# Reading a binder against W47: a DUF2507 domain worked through

W47 is the residue to look at first on this target, the DUF2507 domain-containing protein from Bacillaceae. It is a tryptophan, broad and aromatic, on a helical surface. Around it lie greasy residues (L36, L37, L44, A48), acids (E35, D40, D43, E119) and bases (K50, R51, R54). A binder here has to satisfy both oil and charge.

The structures are modelled, and every verdict on binding rests on computed interface scores, not on experiment.

Target sequence: MSDLTSLEEKTQVESDPLTVPAYGYELIREILIPELLGRDTPDLLYWAGKRIARLFPLNAVEEAYAFFQKVGWGNLEVVKQTKNEIIYQLSSELIEKRLKEKGKCTFQLEAGYLAQQYEQTKKVIAEAFEDPKRKEKKVTITVRWDSKDPIEE

The binder is an 89-residue helical minibinder. Each mutant below carries two changes and is compared with the current lead, which at first is this starting design.

Starting binder: GLEEAIRELEEIIRRRGLGPLIDVVEVMTGFMRLPSEEVAEEFVRELIEIYESDPTSDADYFYERSKEVLQRRLREAFAEDERRRRRRR

In silico complex, binder last:
Amino acid sequence: MSDLTSLEEKTQVESDPLTVPAYGYELIREILIPELLGRDTPDLLYWAGKRIARLFPLNAVEEAYAFFQKVGWGNLEVVKQTKNEIIYQLSSELIEKRLKEKGKCTFQLEAGYLAQQYEQTKKVIAEAFEDPKRKEKKVTITVRWDSKDPIEE
Amino acid sequence: GLEEAIRELEEIIRRRGLGPLIDVVEVMTGFMRLPSEEVAEEFVRELIEIYESDPTSDADYFYERSKEVLQRRLREAFAEDERRRRRRR
């Protein structure tokens, strides 16, 4: 067997991370998923985001930045933080493109994910709210919780 | 279990010449795993019943029927999770 073939496979795996065309990613995210889920897509995606957070729990909510980069959800920045609320801005080239287009898009997947990560790391009930800012071409995501509403495990 | 149900459904799909549906059903089943594997198995077994009960309809028909089941069962799982969360108060 050729050592060249084995070396090429090793080099491809070790030196080149797996990527996909952004258009293919967007086809699944913005066309296929809404087609399958129907008119309740935003609500179902919020719930699905919570399930993803349970499958991939964080040790601290600050780890969400790396997760968002890894899964292509964008750059997550803190705008403001208080005792029971944190406000993020989310941005990326894909988000700008989605917000520039006329169709509906939703960021409830990301919101549900963040809400659940706060619930499981802080042991509280949390909710998240997304607010696309088309002029700024970014999305604001607000996570709120009440430390007096603990989650029983 | 779920793996067995998936294999059974895919075999039915292949026998019926509905091959393009295999990838779609795999994506749908992936969504149904989010509640639990038990819920995903129930989803797949409902599809098996639907596909077996109608030996003649085409892929478009089964795609729409599978979508209807997916959407109903996801809504049910979402509603149950919200009821459980509210009861934990």
């Amino acid at each position: 067997m050729s050592d060249l073939t084995s070396l090429e496979e090793k080099t491809q795996v070790e030196s080149d991370p797996l990527t996909v065309p952004a258009y293919g990613y967007e086809l699944i995210r913005e066309i296929l998923i809404p087609e399958l889920l129907g008119r309740d897509t935003p609500d179902l995606l919020y719930w699905a985001g919570k399930r993803i957070a349970r499958l991939f729990p964080l040790n601290a909510v600050e780890e969400a930045y790396a997760f968002f980069q890894k899964v292509g959800w964008g750059n997550l920045e803190v705008v403001k933080q208080t005792k029971n609320e944190i406000i993020y801005q989310l941005s990326s080239e894909l988000i700008e493109k989605r917000l520039k287009e006329k169709g509906k898009c939703t960021f409830q997947l990301e919101a549900g994910y963040l809400a659940q990560q706060y619930e499981q790391t802080k042991k509280v009930i949390a909710e998240a709210f997304e607010d696309p800012k088309r002029k700024e071409k970014k999305v604001t995501i607000t996570v709120r919780w009440d430390s007096k509403d603990p989650i029983e495990e | 279990g779920l793996e067995e149900a998936i294999r059974e459904l895919e075999e039915i799909i292949r026998r019926r010449g509905l091959g393009p549906l295999i990838d779609v059903v795999e994506v749908m089943t992936g969504f149904m795993r989010l509640p639990s594997e038990e819920v995903a198995e129930e989803f797949v077994r409902e599809l098996i019943e639907i596909y077996e009960s109608d030996p003649t309809s085409d892929a478009d028909y089964f795609y729409e029927r599978s979508k209807e089941v997916l959407q109903r069962r996801l809504r049910e799982a979402f509603a149950e999770d919200e009821r459980r969360r509210r009861r934990r108060r």

The model finds no placement it trusts for the starting binder, so its contacts cannot be read.

## Binder helices 2 and 4

Would you be able to tell whether K67L + Q71N damages the interface between this binder and the target?

Prediction: Yes, binding likely suffers, and the starting design stays the lead. Both positions are on binder helix 4. K67L swaps a positive charge for a greasy side chain, while Q71N keeps the amide but shortens its reach. Neither version has a trustworthy placement, so the contacts do not explain the drop.

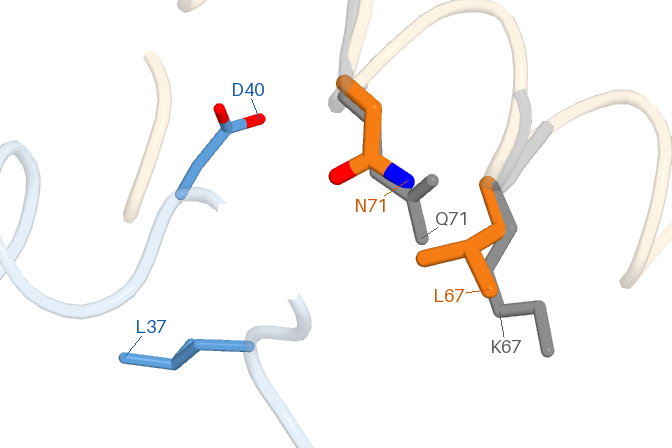
K67L and Q71N in close-up, with old side chains gray, new ones orange, and target residues L37 and D40 blue. Only one of the repeated predictions is pictured each time, with dashes for its possible hydrogen bonds; the text counts only contacts that most of the models share.

Is complex formation with the target favoured or disfavoured by V27T + L34K?

Prediction: Disfavoured; the lead is unchanged. Both changes make binder helix 2 more polar, V27T by adding a hydroxyl and L34K by replacing an apolar side chain with a charged one. Lost greasy surface may be the cost, but that is only an inference, since no reliable contacts are available before or after.

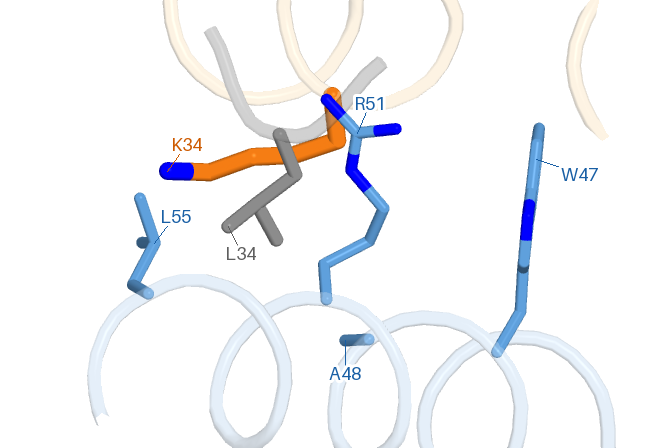
Close-up of L34K with target residues W47, A48, R51 and L55.

Is this binder improved by V27Y + Q71L?

Prediction: It appears not; binding worsens, and neither change is kept. V27Y puts a large aromatic ring on helix 2, and Q71L removes a polar amide from helix 4. Added greasy surface evidently does not guarantee a gain. The model still settles on no pose, so the cause stays open.

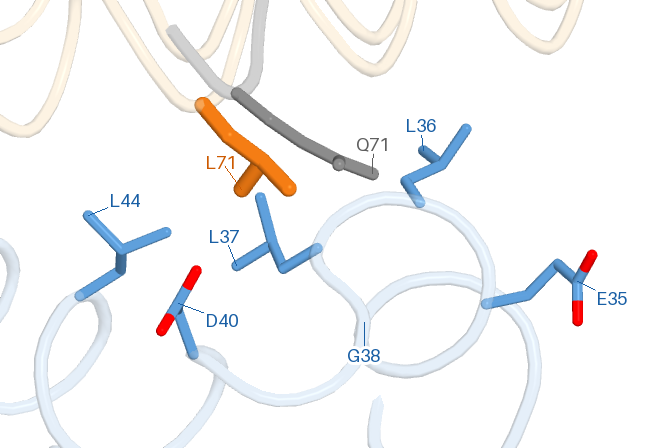
Close-up of Q71L with target residues E35, L36, L37, G38, D40 and L44.

How do A59S + V69L affect the way the binder recognises the target?

Prediction: Recognition looks essentially the same, and the lead stands. These are gentle changes on helix 4: A59S adds a small hydroxyl, and V69L slightly enlarges an apolar side chain. Their modest size may be why little moves, though no dependable contacts exist to test that.

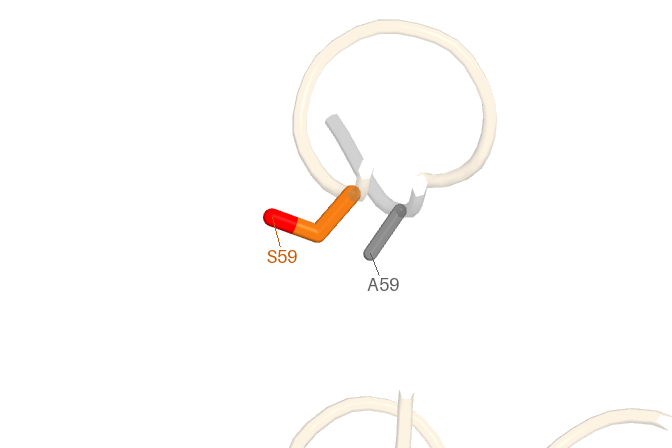
Close-up of A59S, with no target residue near enough to be drawn.

Report the expected binding outcome of Y63R + R88W relative to the current lead.

Prediction: Likely comparable to the reference, so neither change is carried forward. Y63R trades an aromatic ring for a positive charge near the start of helix 4; R88W does the reverse near its end. Opposing effects could cancel, but without a trusted pose nothing shows that they do.

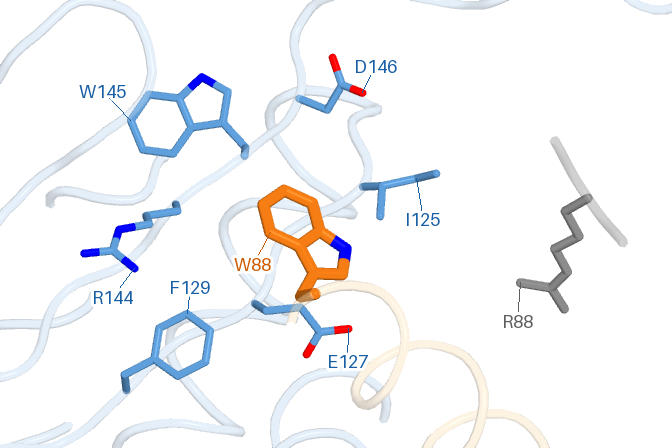
Close-up of R88W with target residues I125, E127, F129, R144, W145 and D146.

Would Q71E + L74E damage the interface?

Prediction: Yes, binding likely suffers; the starting design remains the lead. Both changes put a negative charge on helix 4, and L74E also gives up a greasy side chain. New acids could be unwelcome on a target surface that holds E35, D40 and D43. That is an inference from charge alone, as the placement is still uncertain.

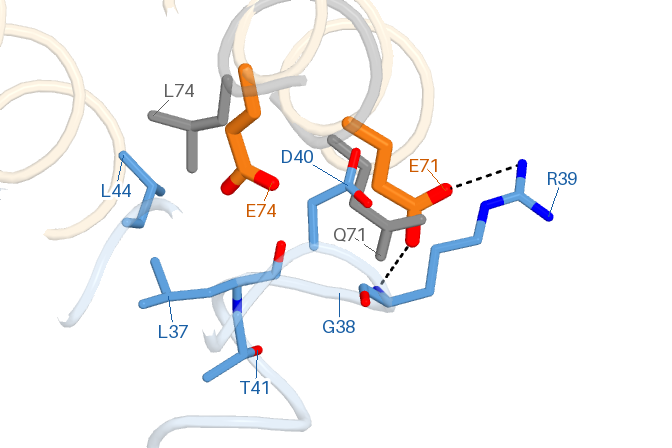
Close-up of Q71E and L74E with target residues L37, G38, R39, D40, T41 and L44.

Is complex formation favoured or disfavoured by L74Y + F78I?

Prediction: Neither; formation is unaffected, and the lead does not change. On helix 4, L74Y brings in an aromatic ring and F78I takes one away. Both positions stay largely apolar, which may explain the flat result, though no reliable contacts back this up.

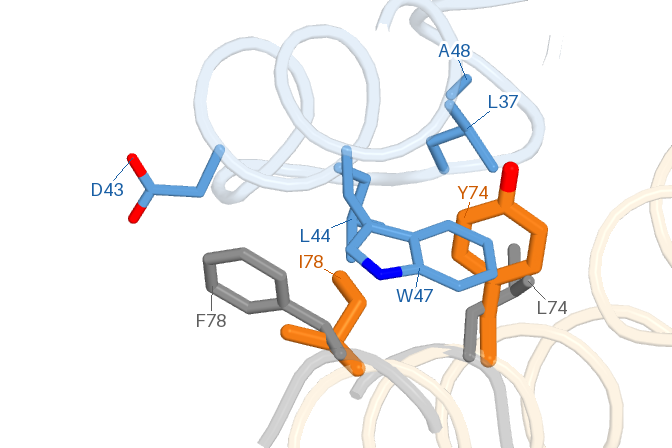
Close-up of L74Y and F78I with target residues L37, D43, L44, W47 and A48.

Is the binder improved by Q71E + D81E?

Prediction: It appears not; binding worsens, and both changes are dropped. D81E only lengthens an acid, whereas Q71E creates a new negative charge. That makes Q71E the more natural suspect, but the pair was tested together and the pose is unresolved, so the blame cannot be assigned.

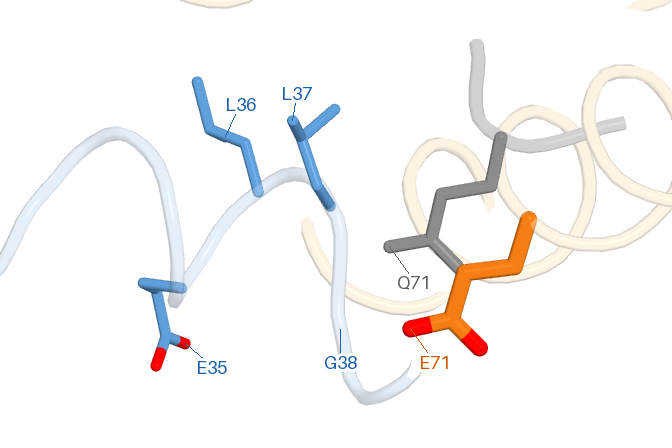
Close-up of Q71E with target residues E35, L36, L37 and G38.

## Binder helix 3 and the C-terminal end

What do V39A + R89L do to how well the binder recognises the target?

Prediction: Recognition improves by a large margin, and both changes enter the lead. The model now settles on a pose. In it, A39 on helix 3 has no lasting contact with the target, while L89, in the loop at the binder's end, rests against target F129. Apolar L89 plausibly suits that aromatic neighbour better than a charge, but V39A came along too and its share is unknown.

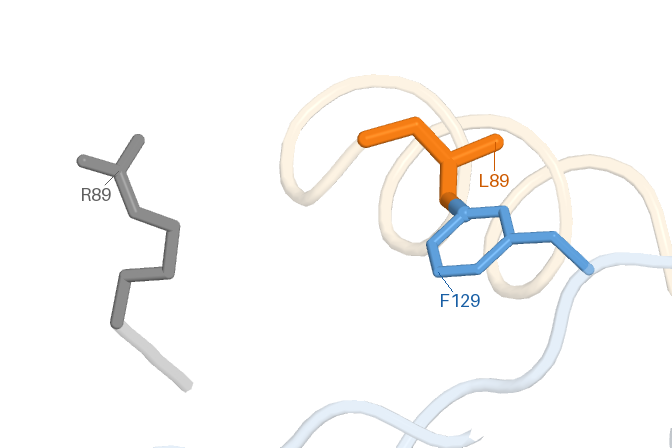
Close-up of R89L with target residue F129.

## Binder helix 2 and the target's E119 region

Report the expected binding outcome of V24I + R85W relative to the current lead.

Prediction: Likely improved, again by a large margin; both changes join the lead. On helix 2, V24 only grazes target L36, and the slightly larger I24 makes fuller contact. On helix 4, R85 lies against target Y46, W47 and E127, with hydrogen bonds to Q108 and the backbone of A128. W85 instead covers R54, Q116 and Q120 and hydrogen-bonds to E119.

The whole pose shifts as well: binder F78 meets A48, D81 pairs with R54, and the L34 backbone hydrogen-bonds to R51. A broad ring that can also hydrogen-bond seems to fit this mixed patch, but the gain belongs to the pair and the shift together.

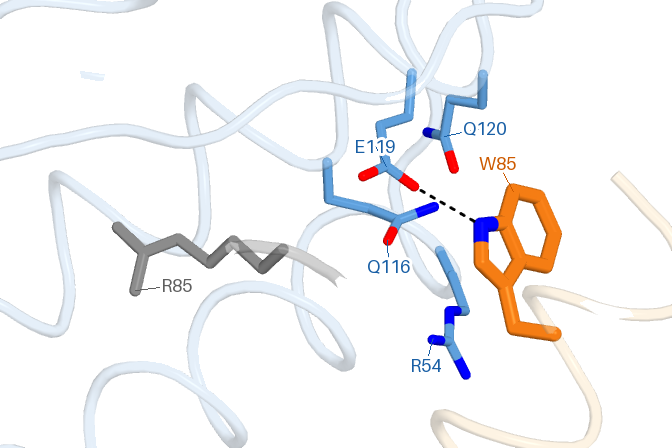
Close-up of R85W with target residues R54, Q116, E119 and Q120.

Can you say whether W85Q + L89P harms the interface?

Prediction: Yes, binding likely suffers, and badly; W85 and L89 stay in the lead. Q85 keeps only light touches on target R54, Q116 and E119, without the hydrogen bond to E119. P89 loses the contact L89 had with I151. Binder R86 also lets go of its salt bridge with E119. The smaller side chain at 85 probably covers too little, though L89P may share the damage.

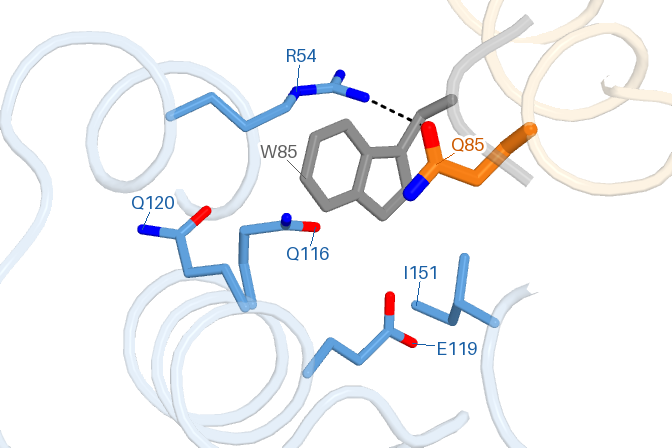
Close-up of W85Q with target residues R54, Q116, E119, Q120 and I151.

Is complex formation favoured or disfavoured by Y63P + R86Q?

Prediction: Disfavoured, so the lead keeps Y63 and R86. Y63 hydrogen-bonds to target E35 and covers L36; P63 does neither. R86 has a salt bridge with E119 and lies on I125, despite sitting near the like-charged K50; Q86 merely brushes E119. Binder I24 loses L36 too. Proline tends to disrupt helices, a plausible contributor beside the lost charge pair.

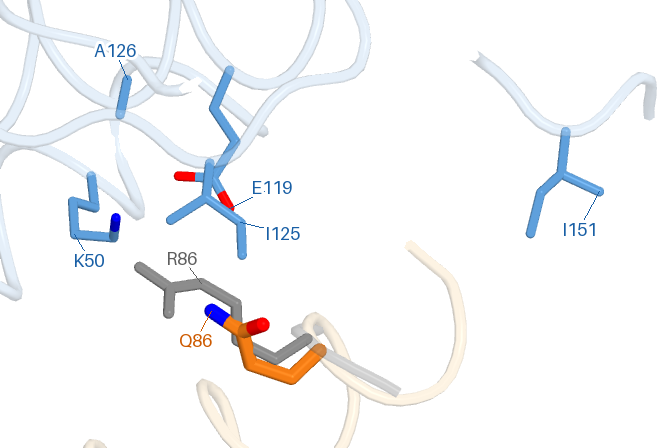
Close-up of R86Q with target residues K50, E119, I125, A126 and I151.

Is this binder improved by E82K + R86Y?

Prediction: It appears not; binding worsens greatly, and neither change is kept. E82 forms a salt bridge with target K50, although it also sits near acidic E119. K82 loses that bridge and lies on W47 instead. Y86 finds no lasting partner, so R86's bridge to E119 goes as well. W85 slides off R54 and Q120 toward W47. Losing the two charge pairs is the likeliest reason, with no way to divide it between the changes.

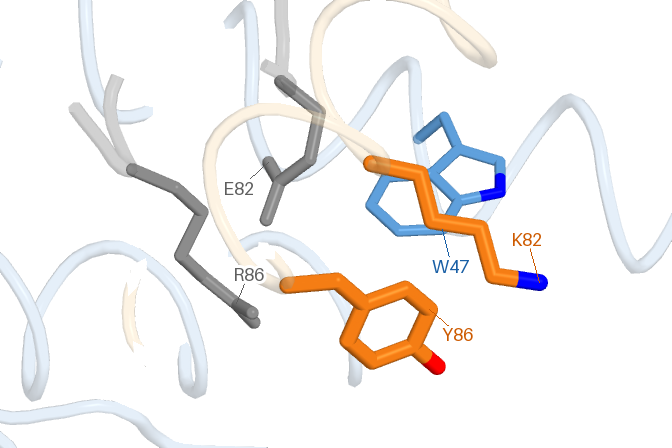
Close-up of E82K and R86Y with target residue W47.

## The target's E35 to L44 stretch

How does K67L + L74Y alter recognition of the target?

Prediction: Recognition suffers heavily, and the lead is unchanged. K67 pairs with target E35 and covers L36; L67 keeps only the greasy half. Y74 holds on to L44 and adds L37, so its own contacts look no poorer. Elsewhere, binder F31 leaves L37, and Y63 loses both E35 and L36. The missing positive charge opposite E35 probably matters, but L74Y is not cleared.

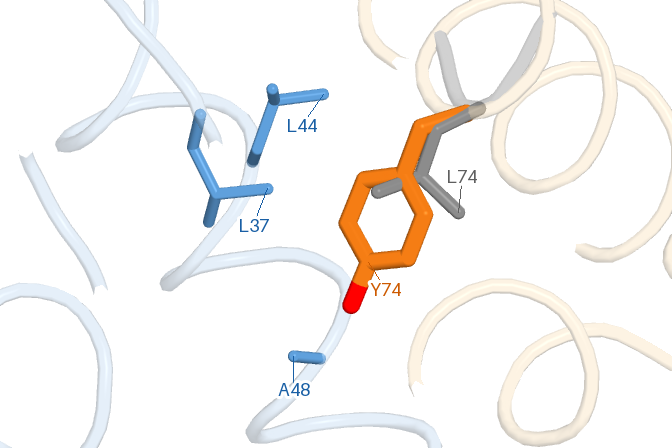
Close-up of L74Y with target residues L37, L44 and A48.

Report the expected binding outcome of Q71R + D81N relative to the current lead.

Prediction: Likely improved relative to the reference, and both changes are carried forward. The Q71 side chain hydrogen-bonds to the backbone of target L36 and lies on L37. R71 keeps both and also reaches the backbone of E35 and L37. N81 gives up D81's salt bridge with R54, leaving light touches on R51 and R54. The longer side chain at 71 seems to more than repay that loss, an inference the pairing cannot prove.

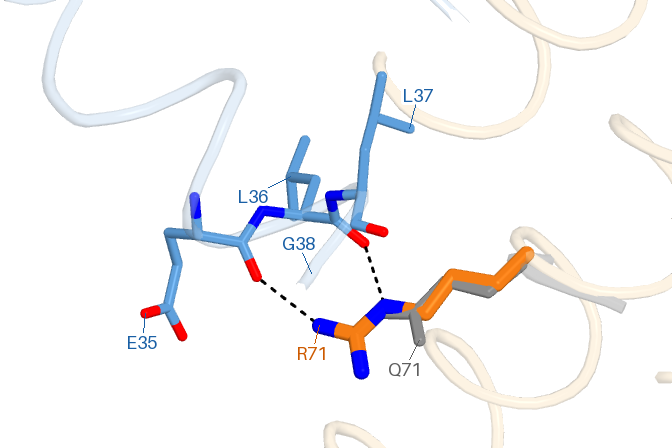
Close-up of Q71R with target residues E35, L36, L37 and G38.

## The loop end and the W47 surface

Would A79M + L89R damage the interface?

Prediction: No, binding likely holds, but without a gain neither change is adopted. A79 skims target W47, while the larger M79 covers it properly. L89 lies on E119 and I151; R89 exchanges them for a salt bridge with E152. W85 loses its packing against E119. Gains and losses appear to balance.

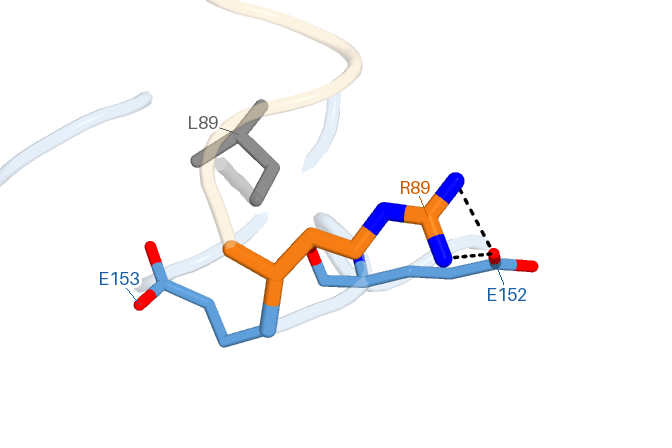
Close-up of L89R with target residues E152 and E153.

Is complex formation favoured or disfavoured by F78Q + N81Q?

Prediction: Strongly disfavoured; F78 and N81 remain. F78 rests on target W47 and A48. Q78 still touches W47 and gains a hydrogen bond to the backbone of D43, but leaves A48. Q81 makes only slight contact with W47 and R54, much as N81 did with R51 and R54. Binder I24 and F31 also come away from L36, and L70 from L37. A polar side chain probably suits the W47 and A48 surface less well than an aromatic one.

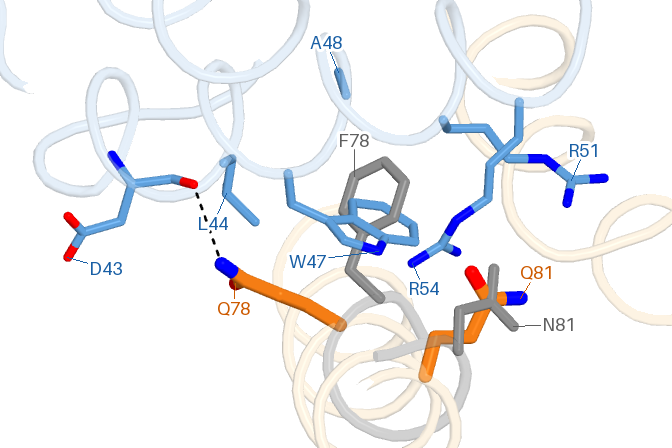
Close-up of F78Q and N81Q with target residues D43, L44, W47, A48, R51 and R54.

The overall best is therefore the mutant that added Q71R + D81N. It carries V24I, V39A, Q71R, D81N, R85W and L89, and is predicted to bind far better than the starting design.

Final binder: GLEEAIRELEEIIRRRGLGPLIDIVEVMTGFMRLPSEEAAEEFVRELIEIYESDPTSDADYFYERSKEVLRRRLREAFAENERRWRRRL

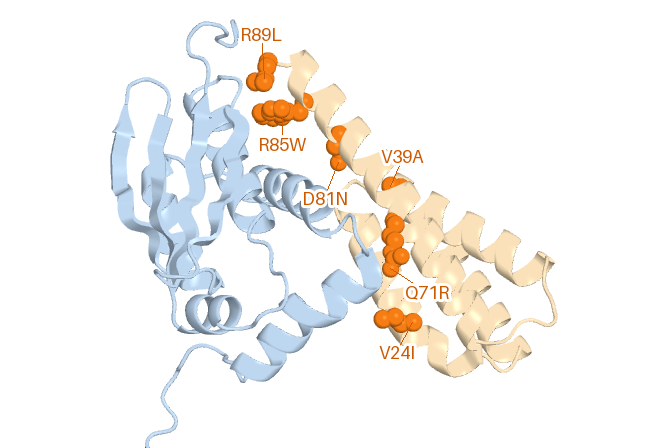
The whole final complex, with target pale blue, binder pale orange, and side chains that differ from the start shown as orange spheres.

## What this target wants from a binder

The predictions favor a binder whose helix 4 does most of the work, with helix 2 in support. Because every mutant paired two changes, these lessons are leanings about positions, not proofs.

Facing target L36, L37, L44, W47 and A48, the predictions favor apolar side chains: I24, F31 and L34 on helix 2, and L70, L74 and F78 on helix 4. Polar replacements at 34, 74 and 78 all appear in mutants that fare worse. Isoleucine at 78 and tyrosine at 74 made no difference together in the unplaced starting design, but tyrosine at 74 was in a much poorer mutant later.

Around E35, D40 and D43, positive charge and hydrogen bonding are favored. K67 and R75 supply salt bridges, Y63 a hydrogen bond, and R71 a long reach to the backbone. Asparagine, leucine and glutamate at 71 all sat in losing pairs.

Near E119, a large aromatic at 85 looks valuable, beside R86 for the acids and E82 for K50 and R54. At 89, leucine and arginine both look workable, while proline came with a large loss.

What to avoid, then, is a small polar side chain at 85, a reversed charge at 82, the loss of positive charge at 67 or 86, and proline at 63 within helix 4.